The binder covers a patch of loops, flanked by a short helix and strands, on a serine protease from Myxococcota, of which the sequence here may be just one domain. It is a helical minibinder of 91 residues. All structures and outcomes below are computed, and none has been confirmed by experiment.

Target: MYDPVCGCDGQTYSNACVAASHGVSVASEGACVPVAQEGESCGGFVAGPPPVCAEGLYCSYAIDDVCGFADAPGTCLQKPEFCTKEYSPVCGCDGYTYGNACEAAAGGTSVLHKGKCRPN

Starting binder: NVYKEFLEAAKKFPIFSKRKEAFEKFYEAVKKMDPETKKVAELLFKKMLKIYEIYEKLEESGELSEEIEEYIEKALDQFIRIASILASSNQ

Here is the predicted structure of the unmutated complex.
């Protein structure tokens, strides 16, 4: 029976029984979720849970990947601490309009399209 | 056109046809989009067509697993969410 667990050793086991047969306690239900560092892939089509970015990073998708639709992978990038006030609006993948792409990244989201989210 | 052909083809499978109203709304919204938004909407649609083609092949060959069906359901829900953002400001 495939009912994966994440072991305390950081390994994914096919079920709690298999973890126990290796002498490993279960840390959490579900396969271990990989944590991606800056410059590493996030999301995407992988066998287990897709990687999530480490704290302080966000998953940046290229605009042609349309917010990671259909398992297009992103790249973990640092959230900027400062942005200019240049007004070059974008619509974020979270559905909010940002004053520029830097501000979208500071909010932890990728760009869906140039220009404000429609319509306002 | 290709989008109308998709709407007809999608009637074959309940996983797609149960979402037909959303696909129709998206089709109508794309006609009114500015060029920058329209480029992204058309790219999203092309990616959706690949999902339909994969589903059709697997359904016809009898190779459609529960895991693949769940993946496709999630992708279709993603499509609707993103399409809604492209068409409206209240997402």
């Amino acid at each position: 029976m495939y009912d994966p667990v994440c072991g305390c050793d950081g390994q994914t086991y096919s079920n709690a029984c298999v973890a126990a047969s290796h002498g490993v306690s279960v840390a959490s239900e579900g396969a271990c979720v990989p944590v991606a560092q800056e410059g590493e892939s996030c999301g995407g089509f992988v066998a287990g849970p897709p990687p999530v970015c480490a704290e302080g990073l966000y998953c940046s998708y290229a605009i042609d990947d349309v917010c990671g639709f259909a398992d297009a992978p992103g790249t973990c990038l640092q959230k900027p601490e400062f942005c200019t006030k240049e007004y070059s609006p974008v619509c974020g993948c979270d559905g909010y309009t940002y004053g520029n792409a830097c501000e979208a990244a500071a909010g932890g989201t990728s760009v869906l399209h140039k220009g404000k989210c429609r319509p306002n | 056109n290709v989008y109308k052909e998709f709407l007809e083809a999608a009637k074959k499978f309940p996983i797609f046809s149960k979402r037909k109203e959303a696909f129709e709304k998206f089709y109508e919204a794309v006609k009114k989009m500015d060029p920058e938004t329209k480029k992204v909407a058309e790219l999203l649609f092309k990616k959706m067509l690949k999902i339909y083609e994969i589903y059709e092949k697997l359904e016809e060959s009898g190779e459609l697993s529960e895991e693949i069906e769940e993946y496709i359901e999630k992708a279709l829900d993603q499509f609707i969410r993103i399409a809604s953002i492209l068409a409206s400001s209240n997402q």

Each round makes one or more swaps in the working design, the best binder so far, and is compared with it.

The binder's F79, in helix 4, packs against the target's F69. After F79M, is the binder predicted to attach better? No, less well. Methionine still reaches F69, and the binder's A87 backbone gains a hydrogen bond to the target's R118, but the binder's L44 loses the target's V66. A flexible chain probably supports F69 less well than a ring does.

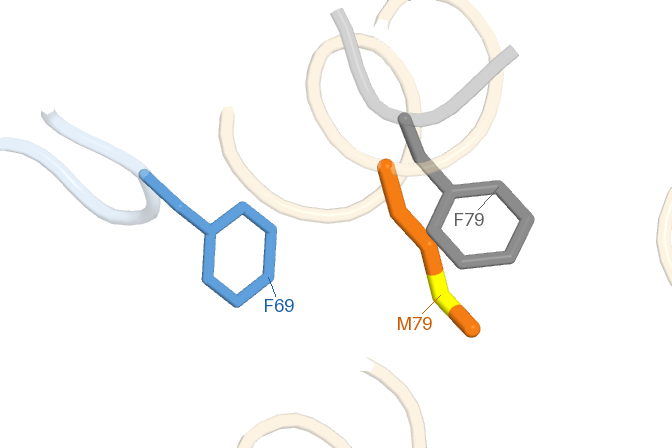
F79M beside the target's F69, with the old side chain gray, the new one orange and target residues blue. These views use one predicted model apiece and draw its polar contacts as dashes; the text counts only contacts that most of the models share.

The binder's K47, in helix 3, hydrogen-bonds to the target's D64 backbone and lies against V66 and F69, while its loop residue S88 grazes the target's R118 and P119. True or false: the K47N and S88E variant is predicted to bind less tightly. True, and by a wide margin. No reliable pose emerges. Asparagine may be too short for lysine's double job, though S88E could share the blame.

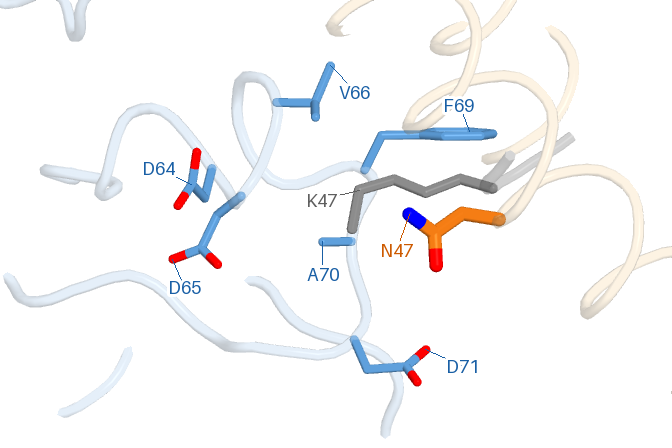
K47N near the target's D64, V66 and F69.

In helix 4, the binder's Y71 hydrogen-bonds to the target's A70 backbone and rests on D71. Would you expect Y71F to destabilise the complex? No, the complex is predicted to be more stable, and the swap is kept. The hydrogen bond goes, but the ring now packs against the target's F45, A70 and D71. Without its hydroxyl, it may settle more easily against nonpolar neighbours.

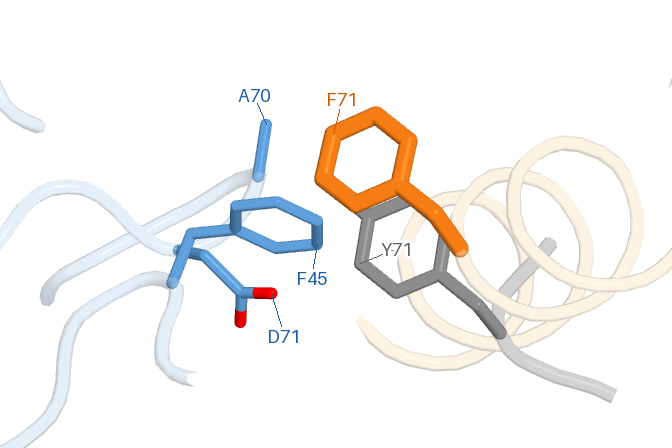
Y71F with the target's F45, A70 and D71.

The binder's I82, also in helix 4, sits against the target's V66 and F69. Could I82T give a tighter hold? No, the modelled hold is looser. Threonine only brushes the target's V66 and L112, and is probably too small and polar for this greasy spot.

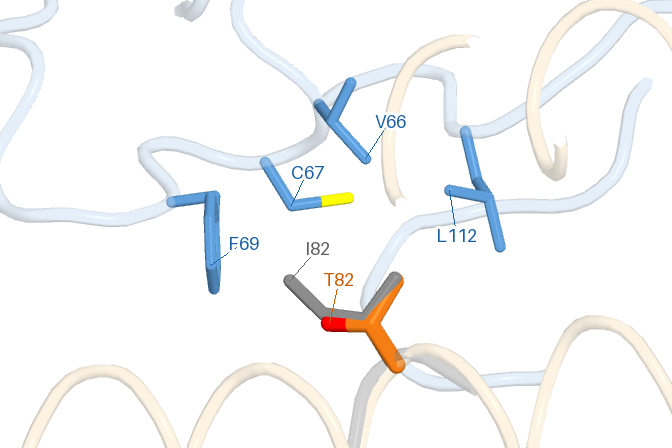
I82T among the target's V66, C67, F69 and L112.

The backbone of the binder's K32, in helix 2, hydrogen-bonds to the target's R118. Does K32L lose or gain predicted affinity? Neither to speak of, so the working design stands. Leucine makes only glancing contact with R118, suggesting that neither the lysine nor that bond contributes much here.

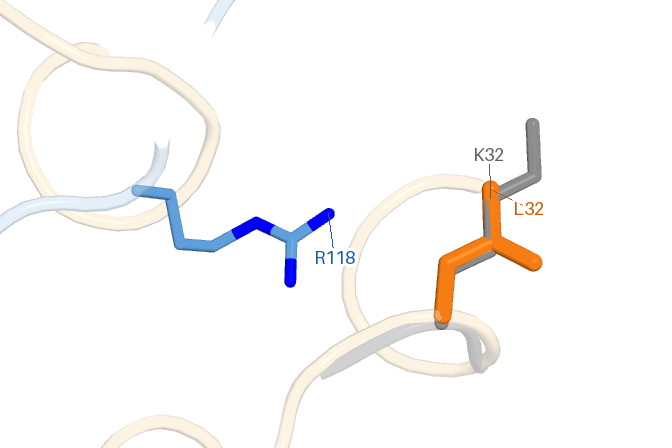
K32L beside the target's R118.

The binder's T37, in helix 3, touches the target's H113 and R118, while its Q78, in helix 4, packs on F69 and hydrogen-bonds to the A70 backbone. With T37N and Q78V, is the binder predicted to attach better? No, far less well. The model cannot place it with confidence. Valine cannot make glutamine's side-chain hydrogen bond, a plausible cause, although the two swaps are not separated.

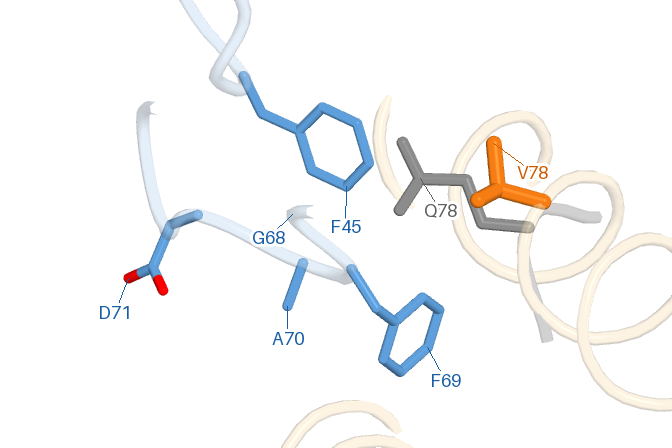
Q78V near the target's F69, A70 and D71.

The binder's F79 and I82 both contact the target's F69, and I82 also meets V66. True or false: F79Y with I82Q weakens predicted binding. True, greatly. The variant has no dependable pose. Both swaps bring polar groups to a hydrophobic patch, where burying them is probably costly.

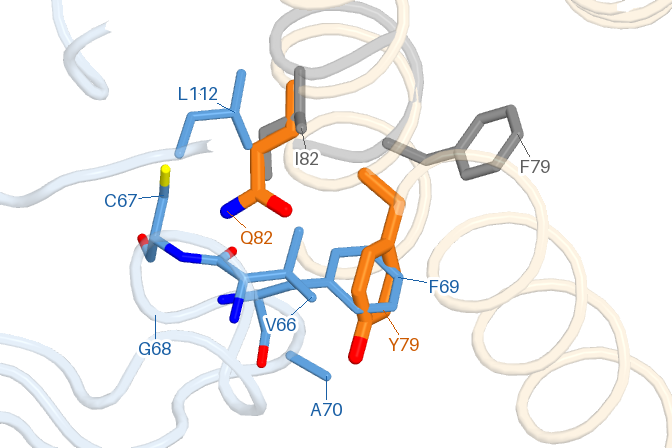
F79Y and I82Q, laid onto the working design's pose, near the target's V66, F69 and L112.

The binder's K32 bonds through its backbone to the target's R118, and the next residue, M33, packs against that arginine from a loop. Would you expect K32D and M33F to destabilise the complex? No, it is computed to be more stable, and both swaps are kept. Both contacts persist. The binder's N90 gains hydrogen bonds to the backbone of the target's D94 and G95, while its I85 leaves G95. A negative charge and a flat ring could each suit arginine, but neither can be credited alone.

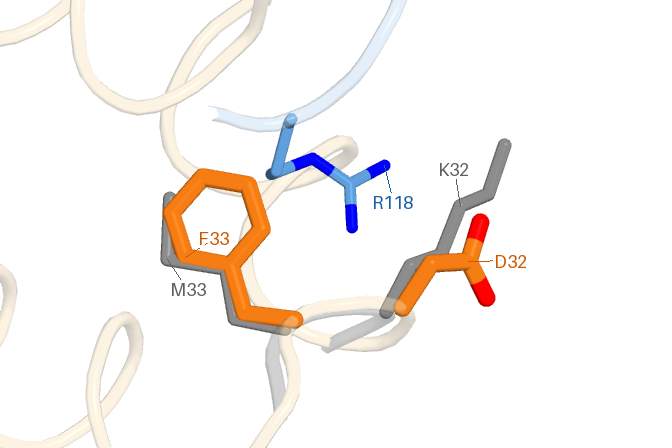
K32D and M33F around the target's R118.

Now the binder's D32 makes the backbone bond to the target's R118, and its L44, in helix 3, leans on F69. Could D32N with L44I tighten the hold? No, the predicted hold is looser. Both contacts survive, so they do not explain the drop. Lost charge or isoleucine's different branching might matter.

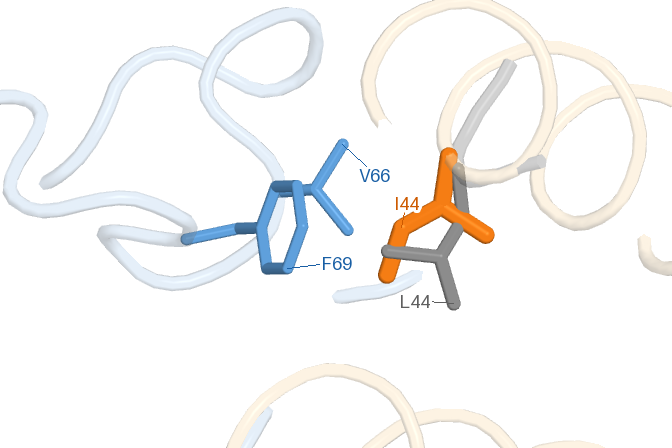
L44I beside the target's V66 and F69.

The binder's Q78 touches the target's F69 and bonds to the A70 backbone, while the backbone of its A87, at the end of helix 4, bonds to R118. Do Q78W and A87L together lose or gain predicted affinity? They lose a great deal. L87 keeps its bond, but W78 spreads over the target's C67, G68 and F69 without bonding to A70. The binder's I82 shifts from V66 and F69 to C67, and its I85 regains G95. The bulky ring may be disturbing the central packing, though it is not tested alone.

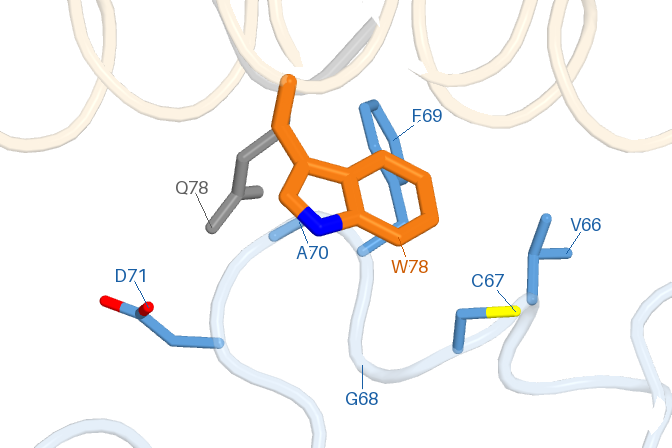
Q78W near the target's C67, G68, F69 and A70.

In the binder's helix 3, L43 packs on the target's D64 and V66, while K57 and S61 have no lasting target contact. Its loop residue S88 touches the target's N120. After L43I, K57E, S61K and S88G, is the binder predicted to attach better? Yes, and all four are carried forward. I43 keeps the same partners, E57 and K61 stay clear of the target, and G88 skims R118, P119 and N120. The binder's I85 returns to G95, while its tail loses hydrogen bonds to R118 and D94. These contacts do not explain the gain or single out a swap.

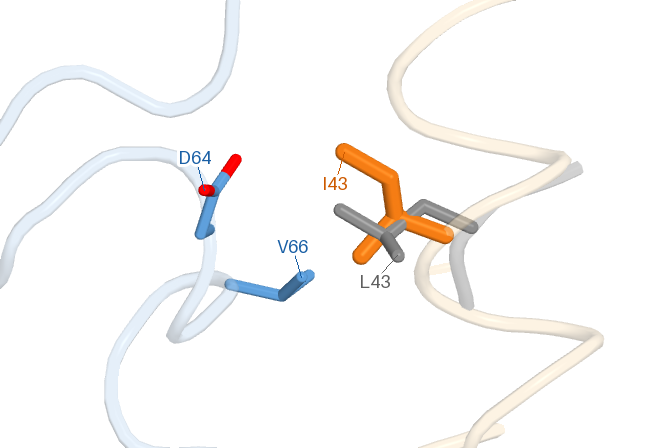
L43I against the target's D64 and V66.

The binder's T37 rests on the target's H113. True or false: T37E is predicted to bind less tightly. False; binding is roughly equal, and the swap is not kept. Glutamate retains H113 and forms a salt bridge with R118, while the binder's K47 loses V66. The bridge may gain little over contact with water, or the lost packing may offset it.

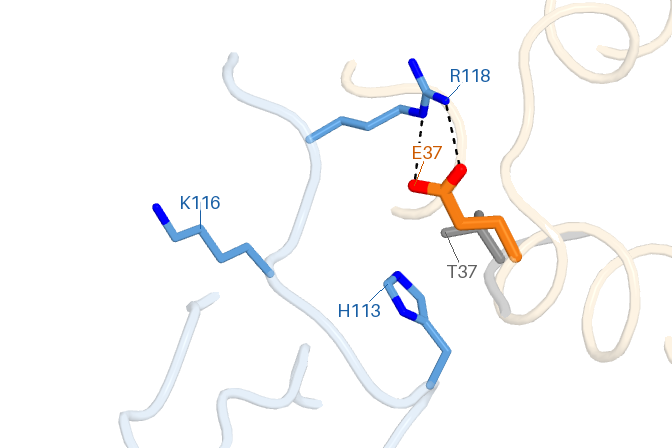
T37E with the target's H113, K116 and R118.

The binder's V40, in helix 3, packs on the target's L112 and H113, while its D77, in helix 4, has no regular partner there. Would you expect V40A and D77S to destabilise the complex? No, modelled stability hardly changes, and neither is adopted. A40 touches only H113, S77 stays off the target, and the binder's A75 loses A70. Those lost contacts seem dispensable.

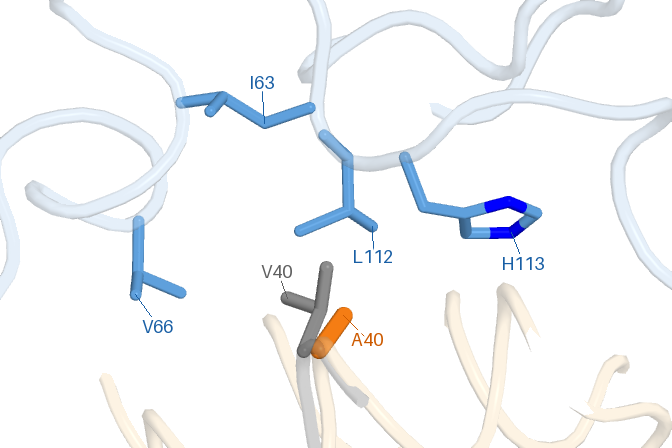
V40A near the target's V66, L112 and H113.

The binder's T37 meets the target's H113, and its Q78 meets F69 and the A70 backbone. Could T37E with Q78E give a tighter hold? No, the predicted hold stays similar, so both are set aside. E37 again bridges to R118 as the binder's K47 loses V66. E78 preserves glutamine's packing and hydrogen bond, which probably explains why it is tolerated despite the like charge of the target's nearby D71.

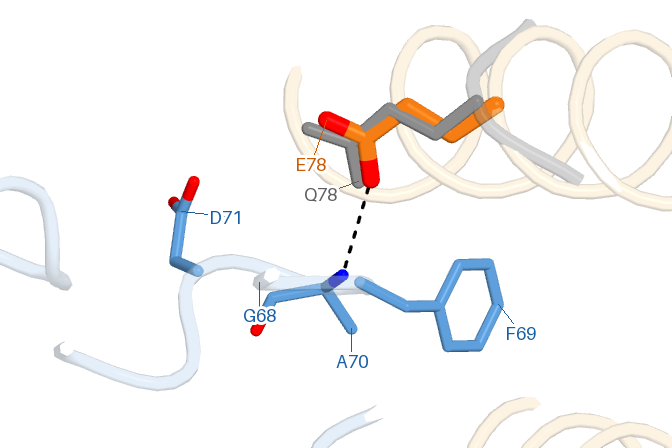
Q78E beside the target's F69, A70 and D71.

In helix 3, the binder's P35 makes no consistent target contact and its T37 lies on the target's H113. Do P35E and T37E lose or gain predicted affinity? Neither, and the working design stands. E35 finds no partner, and the other contacts change as with T37E alone, so position 35 appears to matter little.

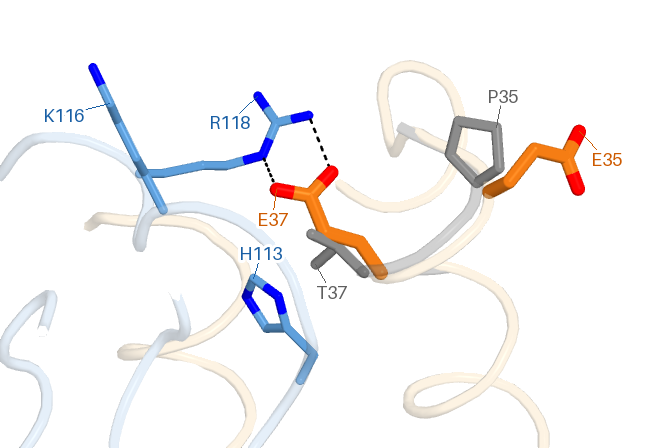
P35E and T37E, with the target's H113, K116 and R118.

The binder's S89, in its tail, just grazes the target's N120. After S89L, is the binder predicted to attach better? No, about as before, so serine stays. Leucine's contact is equally faint, and it probably finds nothing to bury itself against.

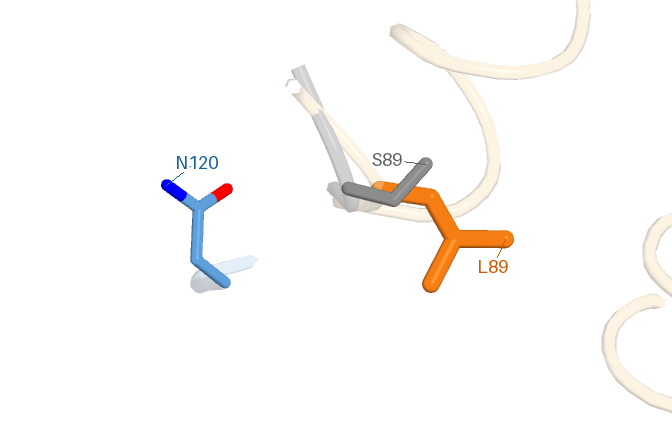
S89L near the target's N120.

The binder's F26, in helix 2, and I68, in helix 4, have no stable contact with the target. True or false: F26I with I68F weakens predicted binding. False; it is roughly unchanged, and neither is kept. Neither new residue engages the target. The binder's A75 loses the target's F69 and A70, apparently at little cost.

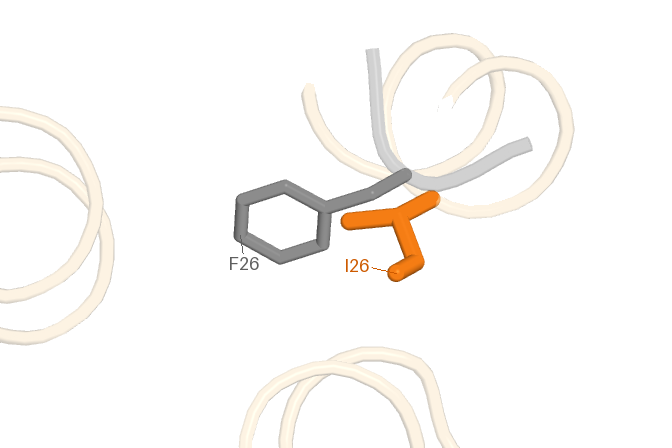
F26I, with no target residue close enough to be drawn.

The best design overall carries K32D, M33F, L43I, K57E, S61K, Y71F and S88G. It is predicted to bind far better than the starting binder, with a confidently modelled interface.

Final binder: NVYKEFLEAAKKFPIFSKRKEAFEKFYEAVKDFDPETKKVAEILFKKMLKIYEIYEELEEKGELSEEIEEFIEKALDQFIRIASILAGSNQ

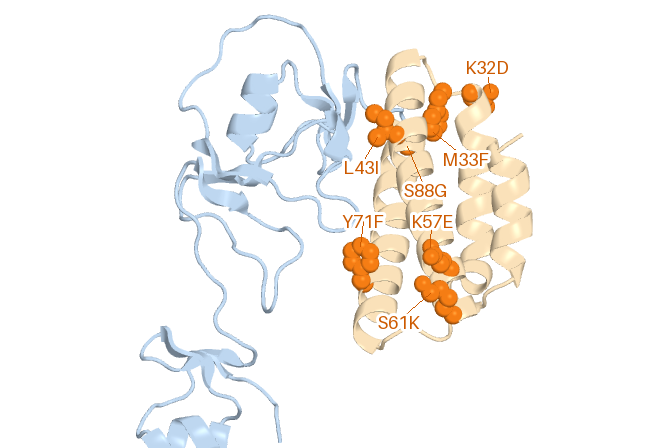
The final complex, with the target pale blue, the binder pale orange and side chains that differ from the start as orange spheres.

The predictions favor a hydrophobic cradle for the target's V66 and F69, built from the binder's I43, L44, M48, I51, F79 and I82. They prefer phenylalanine to methionine at binder position 79, isoleucine to threonine at 82, and phenylalanine to tyrosine at 71, beside the target's F45. The binder's I85 and L86 extend the packing to the target's L112.

Around that core, they favor side chains that reach the target's backbone: lysine at binder position 47 for D64, and glutamine or glutamate at 78 for A70. That evidence comes from paired swaps, as does the preference for the binder's D32 and F33 beside the target's R118. An added salt bridge from position 37 or a larger side chain at 89 brings no predicted benefit. The changes to avoid appear to be polar groups in the cradle, a shorter side chain at 47, and a nonpolar or bulky one at 78.